# Designing a minibinder against a saurian SCD domain-containing protein

How can a small protein cover exposed aromatic and aliphatic side chains while accommodating the charges among them? That is the problem posed by this largely helical site on an SCD domain-containing protein from Sauria. All structures and binding outcomes here come from computer prediction, not from any assay.

Target sequence: SHFSMNRNLWNDIIPEIRAICIEEMGNWMRIYPDTFLNDSYLKYLGWMLYDKHPEVRLKCLQALQGIYSQKEVVCKMDLFSSRFKGVLQTIHCKF

Starting binder: MSLEYIEILREKLEKLAEKLKKAEPYVPSSGDSDDYSHPVLDLIEAVIDGIKIILKMLEKEEEEEE

Co-folded model of the target and the binder:
């Protein structure tokens, strides 16, 4: 697939740091959904689903899996689910 | 997650953000060039801000639970 120049810059960064950041954001979205489960933070999960490094993609999927397993917050994910449905189905994200 | 872990993470991310700012010379030539958010710096700063929010919420919860 084609990468934008901006996405190549993302891949120059230490993947371990990106994975840790995504993991923590996912934890916060599960623990404090009223504060963190919104587009301002979800955009990072959406972007990192396309990360070049598999460790980052894995942490992103794990974060999403944890969020979708909580019934009381899953309704807040309607827009995200609609926008990223193809990617989520392709990688068999189970909720 | 423990408060010690979060504070250590915040400190490490703040040091990394400072290194990224120093290593990337940004000079707006006339103020016309948009400062494209540095996606990694944006992510790191968002996590730092999130930690500050969590610490503030935990202080508030302690006050209300008493």
């Amino acid at each position: 697939s084609h990468f934008s120049m901006n996405r190549n810059l993302w891949n120059d960064i230490i993947p371990e740091i990106r994975a840790i950041c995504i993991e923590e954001m996912g934890n916060w979205m599960r623990i404090y959904p009223d504060t963190f489960l919104n587009d301002s933070y979800l955009k990072y999960l959406g972007w990192m689903l396309y990360d070049k490094h598999p460790e980052v993609r894995l942490k992103c999927l794990q974060a999403l899996q944890g969020i979708y397993s909580q019934k009381e917050v899953v309704c807040k994910m309607d827009l995200f689910s609609s926008r990223f449905k193809g990617v989520l189905q392709t990688i068999h994200c189970k909720f | 997650m423990s408060l010690e872990y979060i504070e250590i993470l915040r400190e490490k991310l703040e040091k990394l953000a400072e290194k990224l700012k120093k290593a990337e010379p940004y000079v707006p030539s006339s103020g016309d060039s948009d400062d494209y958010s540095h996606p990694v710096l944006d992510l790191i700063e968002a996590v730092i801000d999130g930690i500050k929010i969590i610490l503030k919420m935990l202080e508030k919860e302690e006050e209300e639970e008493e």

The 66-residue binder meets the target with two helices. Each trial makes replacements in the parent sequence, meaning the best binder so far, and is compared with it.

## Methionine 1 to isoleucine

Replacing methionine 1 with isoleucine leaves predicted affinity about the same. This loop residue trades target Trp28 for Ile31 and Tyr32, apparently an even exchange of hydrophobic contacts. Met1 stays.

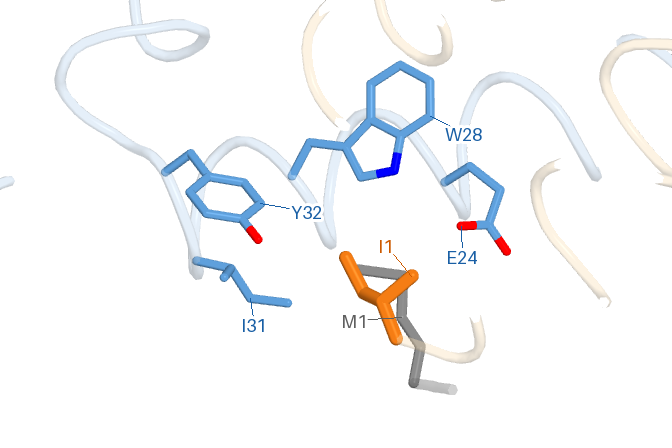
Methionine 1 to isoleucine near target Trp28, Ile31 and Tyr32, with the old side chain gray, the new one orange and target residues blue. The close-ups each come from a single predicted structure, whose polar contacts are dashed; the text follows the consensus of the predictions, so the two can differ.

## Valine 47 to threonine

The modelled interface improves when valine 47, in helix 2, becomes threonine. Valine lies against target Cys21, Met25 and Trp28, while the similarly shaped but more polar threonine keeps Cys21 and Trp28. The contacts do not explain the gain. Thr47 joins the parent sequence.

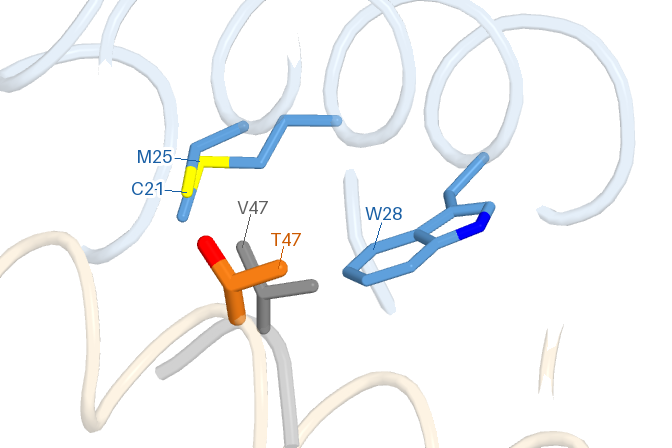
Valine 47 to threonine beside target Cys21, Met25 and Trp28.

## Leucine 20 to isoleucine, valine 40 to isoleucine, glycine 50 to tyrosine

Changing leucine 20 and valine 40 to isoleucine and glycine 50 to tyrosine brings a large predicted loss. In the parent sequence, Leu20 meets target Trp10, Val40 meets Ile14, and Gly50 grazes Trp28, Phe36 and Tyr41. The variant cannot be placed reliably and is discarded. Tyrosine may crowd the interface, but its effect is not isolated.

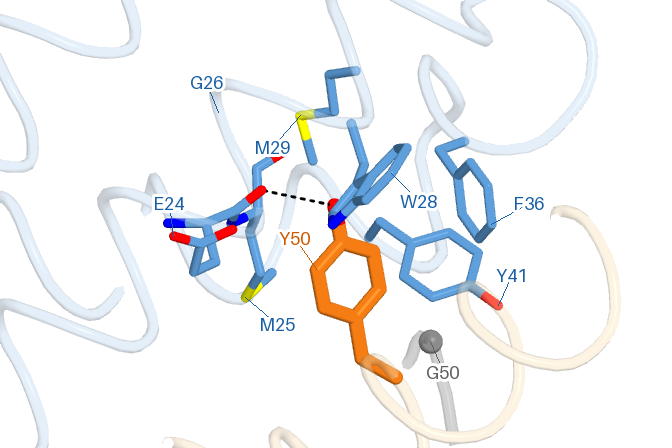
Glycine 50 to tyrosine among target Met25, Trp28, Phe36 and Tyr41.

## Threonine 47 to aspartate, isoleucine 53 to leucine

With threonine 47 to aspartate and isoleucine 53 to leucine, predicted affinity is lower. The original helix 2 residues touch target Cys21 and Trp28, and Phe36, respectively; the variant's position is uncertain. Burying a carboxylate could be costly, though leucine may also contribute. Neither is kept.

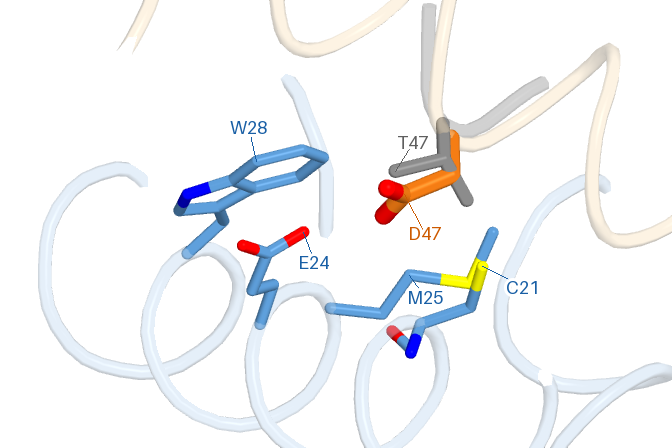
Threonine 47 to aspartate near target Cys21, Met25 and Trp28.

## Leucine 9 to lysine, tyrosine 26 to arginine, methionine 57 to phenylalanine

Leucine 9 to lysine, tyrosine 26 to arginine and methionine 57 to phenylalanine together give a predicted gain. Position 9 leaves target Ile20 and only brushes Tyr32, while position 26 has no lasting partner before or after. Phe57 retains methionine's contacts with target Tyr32 and Thr35, now with an aromatic ring.

The binder also resettles: its Leu16 moves from target Ile17 to Ile20 and Glu24, and its Lys19 forms a salt bridge with target Glu16. No single replacement can be credited, and all three carry forward.

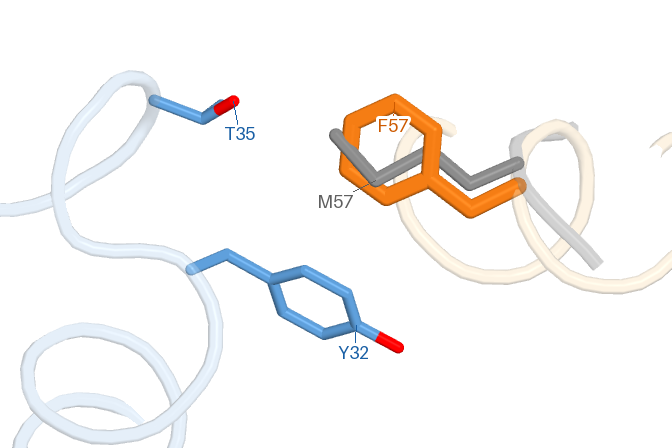
Methionine 57 to phenylalanine beside target Tyr32 and Thr35.

## Isoleucine 54 to glycine

The modelled interface deteriorates sharply with isoleucine 54 to glycine. Isoleucine reaches from helix 2 to target Trp28, Tyr32 and Phe36; glycine loses these contacts and the binder slips. An unfilled aromatic pocket and a floppier helix are plausible causes. Ile54 stays.

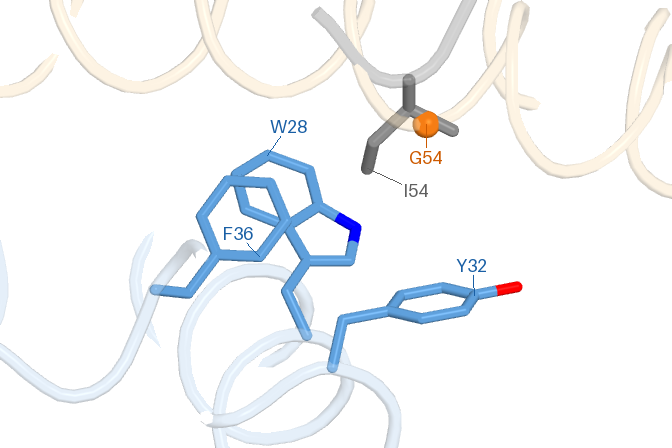
Isoleucine 54 to glycine facing target Trp28, Tyr32 and Phe36.

## Glycine 50 to aspartate

Glycine 50 to aspartate makes predicted affinity much lower, and no dependable complex emerges. Glycine lets helix 2 pass close to target Trp28, Phe36 and Tyr41, where aspartate probably finds neither room nor a partner for its charge. Gly50 is retained.

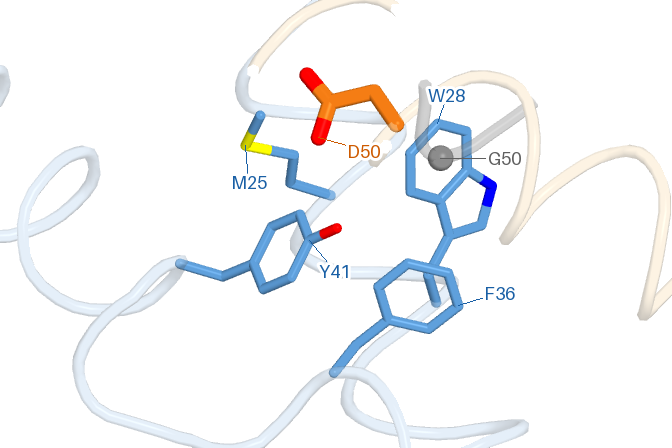
Glycine 50 to aspartate, overlaid on the earlier pose, near target Trp28, Phe36 and Tyr41.

## Leucine 20 to serine

Turning leucine 20 into serine causes a large predicted loss. In helix 1, leucine now rests against target Ile17 and Cys21, whereas serine ends up by Trp10. The binder moves, its Lys19 loses target Glu16, and its Leu16 leaves target Ile20 and Glu24. Serine seems too small and polar to hold the helix here, and is dropped.

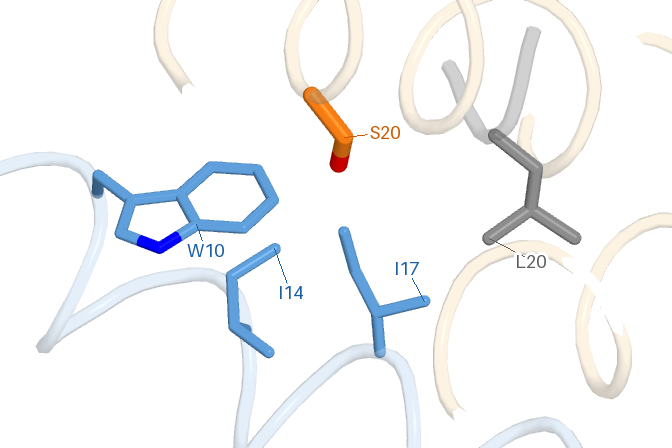
Leucine 20 to serine, with the old binder overlaid on the new pose, near target Trp10, Ile14 and Ile17.

## Leucine 20 to glutamine

For leucine 20 to glutamine, predicted affinity is far lower. Glutamine meets target Ile14 instead of Ile17 and Cys21, and the displaced binder sheds the same Leu16 and Lys19 contacts, despite new polar bonds to target Glu24. Since a longer polar residue also fares poorly, hydrophobicity probably matters. Leu20 remains.

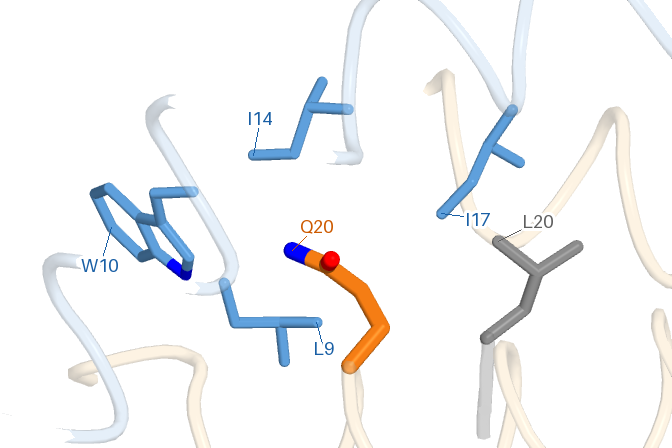
Leucine 20 to glutamine, with the old binder overlaid on the new pose, near target Trp10, Ile14 and Ile17.

## Lysine 9 to tyrosine, isoleucine 54 to valine

Pairing lysine 9 to tyrosine with isoleucine 54 to valine improves the modelled interface. Where lysine only skims target Tyr32, tyrosine lies along Glu24 and hydrogen-bonds to both Glu24 and Trp28. Valine, though smaller than isoleucine, still reaches target Trp28, Tyr32 and Phe36, and binder Glu61 gains a hydrogen bond to Tyr32. Tyrosine's bonds may help, but the replacements are not tested separately. Both enter the parent sequence.

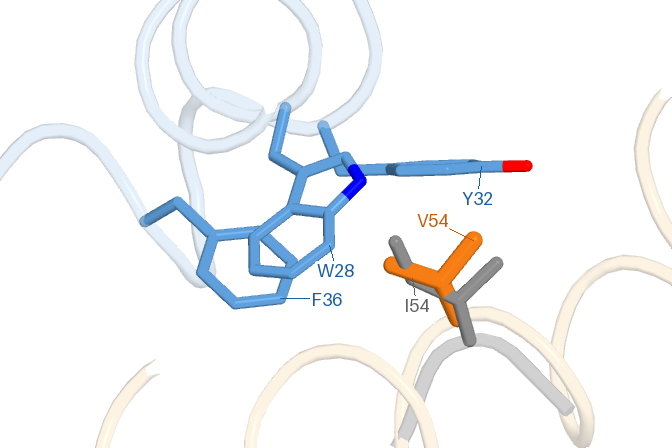
Isoleucine 54 to valine against target Trp28, Tyr32 and Phe36.

## Lysine 19 to methionine

A large predicted loss follows lysine 19 to methionine. This helix 1 position gives up its salt bridge with target Glu16 for nonpolar contact with Ile17. As the binder moves, its Leu16 loses target Ile20 and Glu24, and its Leu20 loses Cys21. The charge pair may keep the helix aligned, and Lys19 stays.

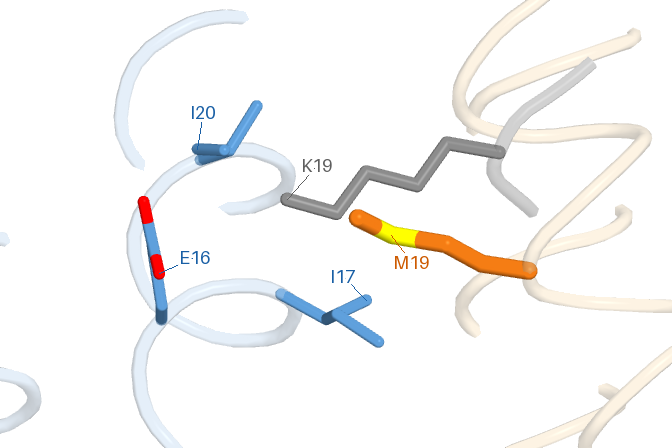
Lysine 19 to methionine near target Glu16, Ile17 and Ile20.

## Lysine 19 to leucine

Lysine 19 to leucine markedly lowers predicted affinity. Leucine also swaps target Glu16 for Ile17, with the same losses at binder Leu16 and Leu20. Two differently shaped hydrophobic residues behaving alike point to the missing charge. The parent sequence is unchanged.

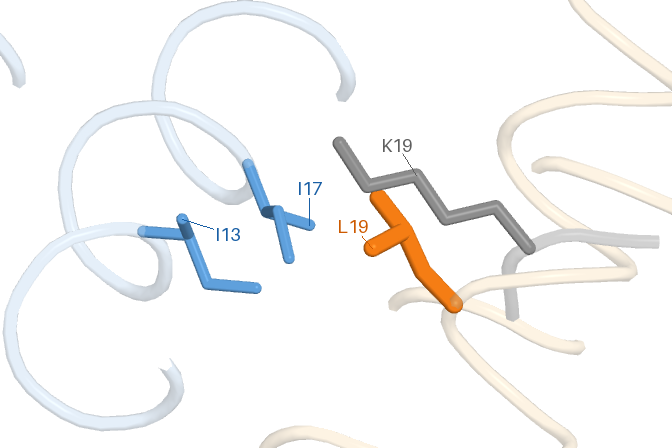
Lysine 19 to leucine, with the old binder overlaid on the new pose, near target Ile13 and Ile17.

## Serine 30 to glutamate, valine 40 to serine

Serine 30 to glutamate with valine 40 to serine leaves the modelled interface about level. Loop position 30 stays largely clear of the target. In helix 2, position 40 loses target Ile14 but adds a hydrogen bond to its existing neighbour Arg18, perhaps in compensation. Neither is adopted.

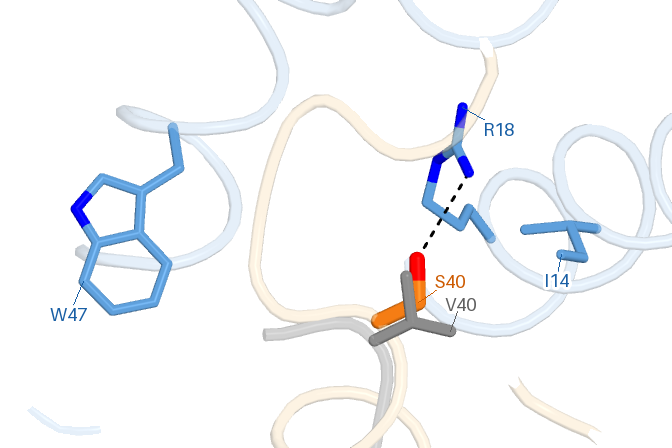
Valine 40 to serine near target Ile14, Arg18 and Trp47.

## Proline 39 to isoleucine

Predicted affinity is higher with proline 39 to isoleucine. Both residues lean on target Trp47, but binder Tyr36 now touches target Met48 and hydrogen-bonds to Asp51, while binder Lys19 adds contact with target Ile17. Removing proline's backbone constraint may let the early part of helix 2 settle closer. Ile39 carries forward.

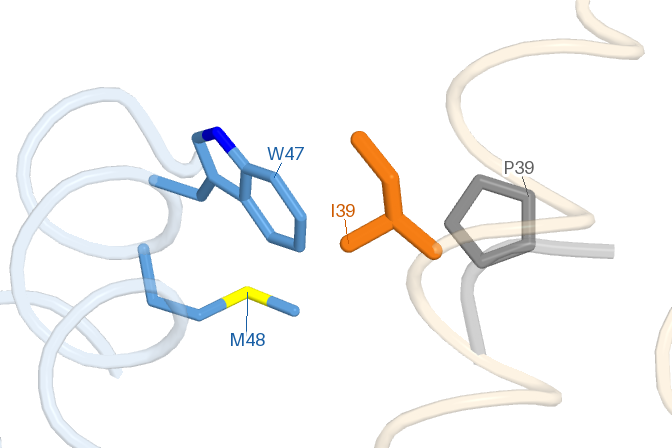
Proline 39 to isoleucine beside target Trp47 and Met48.

## Aspartate 42 to asparagine

Aspartate 42 to asparagine yields no clear predicted change. The neutral amide in helix 2 forfeits a salt bridge with target Lys43 but still touches Tyr44, with a hydrogen bond involving the backbone. Binder Ile39 also reaches that tyrosine. The charge pair appears dispensable, although Asp42 stays.

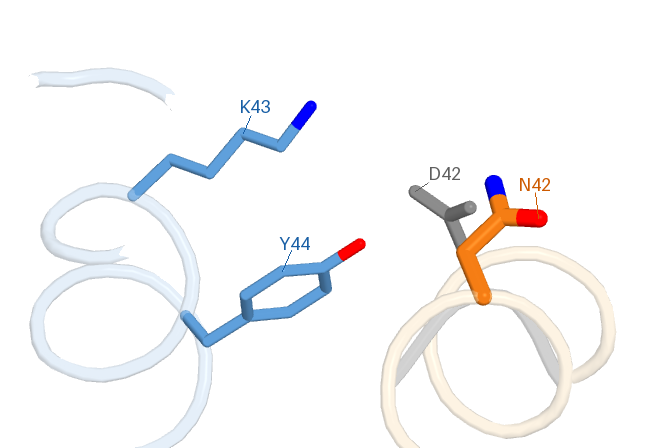
Aspartate 42 to asparagine beside target Lys43 and Tyr44.

## Glycine 50 to glutamate

With glycine 50 to glutamate, the modelled interface deteriorates badly and the binder has no trustworthy placement. Glycine just skirts target Trp28 and Phe36. Glutamate's longer reach evidently does not relieve the likely crowding or charge burial, so it is set aside.

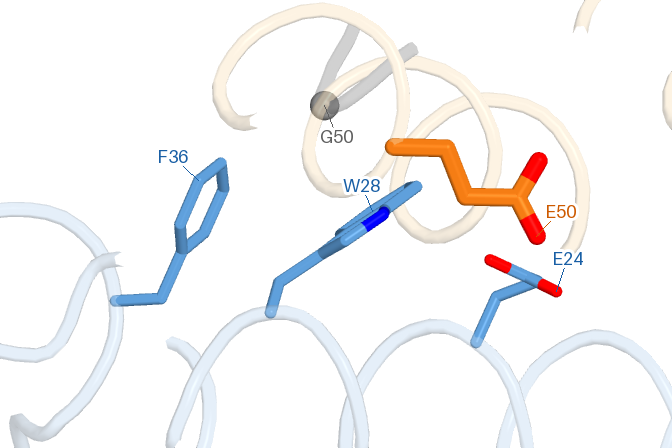
Glycine 50 to glutamate, overlaid on the earlier pose, near target Glu24, Trp28 and Phe36.

## Leucine 13 to glutamate, leucine 43 to valine, glycine 50 to arginine

Combining leucine 13 to glutamate, leucine 43 to valine and glycine 50 to arginine gives a large predicted loss. The binder docks differently. Position 13, formerly near target Glu24 and Trp28, and position 50, formerly near Trp28 and Phe36, now approach like charges at target Asp12 and Arg18, respectively. Position 43 keeps target Arg18 and Cys21 but loses Met25 and Tyr44. Any of these could contribute, and none is kept.

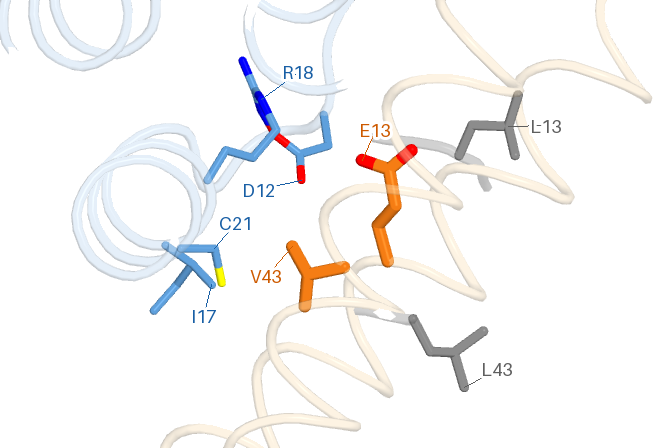
Leucine 43 to valine and leucine 13 to glutamate, with the old binder overlaid on the new pose, near target Asp12, Arg18 and Cys21.

## Proline 28 to tyrosine, tyrosine 36 to serine, phenylalanine 57 to asparagine

Proline 28 to tyrosine, tyrosine 36 to serine and phenylalanine 57 to asparagine leave predicted affinity much lower. Loop position 28 loses target Trp10, position 36 loses Met48 and Asp51, and position 57 keeps Tyr32 but not Thr35. The salt bridges from binder Lys19 and Asp42 also disappear. Such scattered damage cannot be assigned to one replacement, and the parent sequence stands.

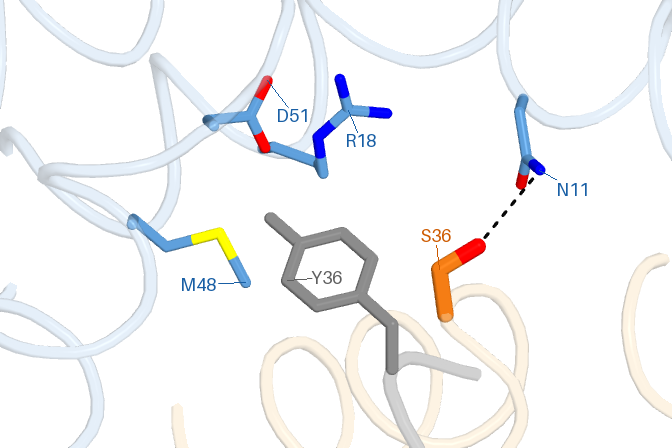
Tyrosine 36 to serine near target Arg18, Met48 and Asp51.

## What the predictions favor

The best design carries the replacements Tyr9, Arg26, Ile39, Thr47, Val54 and Phe57. Its predicted binding is far better than the starting binder's, and its interface is modelled with confidence.

Final binder: MSLEYIEIYREKLEKLAEKLKKAEPRVPSSGDSDDYSHIVLDLIEATIDGIKIVLKFLEKEEEEEE

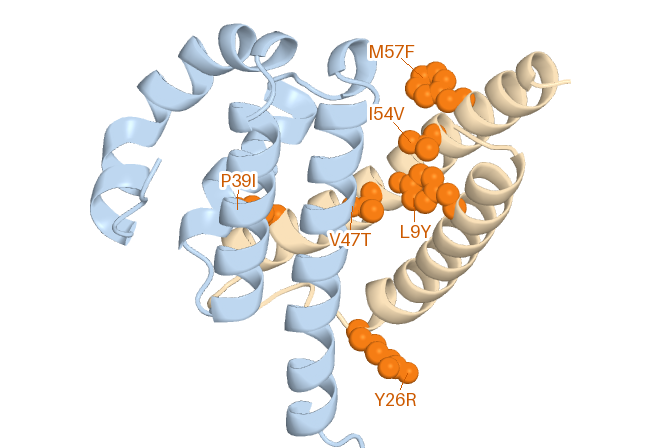
The final complex, with the target pale blue, the binder pale orange and side chains that differ from the start as orange spheres.

On binder helix 1, the predictions favor a hydrophobic residue at 20 against target Ile17 and Cys21, and a positive charge at 19 facing target Glu16. Binder Leu16 covers target Ile20, and binder Tyr9 hydrogen-bonds to target Glu24 and Trp28.

On helix 2, they favor threonine at 47, glycine at 50 and a branched hydrophobic residue at 54 beside the target's aromatic cluster of Trp28, Tyr32 and Phe36. Isoleucine suits position 39, against target Trp47. Binder Tyr36, Leu43 and Phe57 extend the contact surface, though none is tested alone, while positions 1, 30, 40 and 42 appear more tolerant.

The replacements to avoid are polar residues at 20, hydrophobic residues at 19, glycine at 54, and acidic or probably any bulky side chains at 50.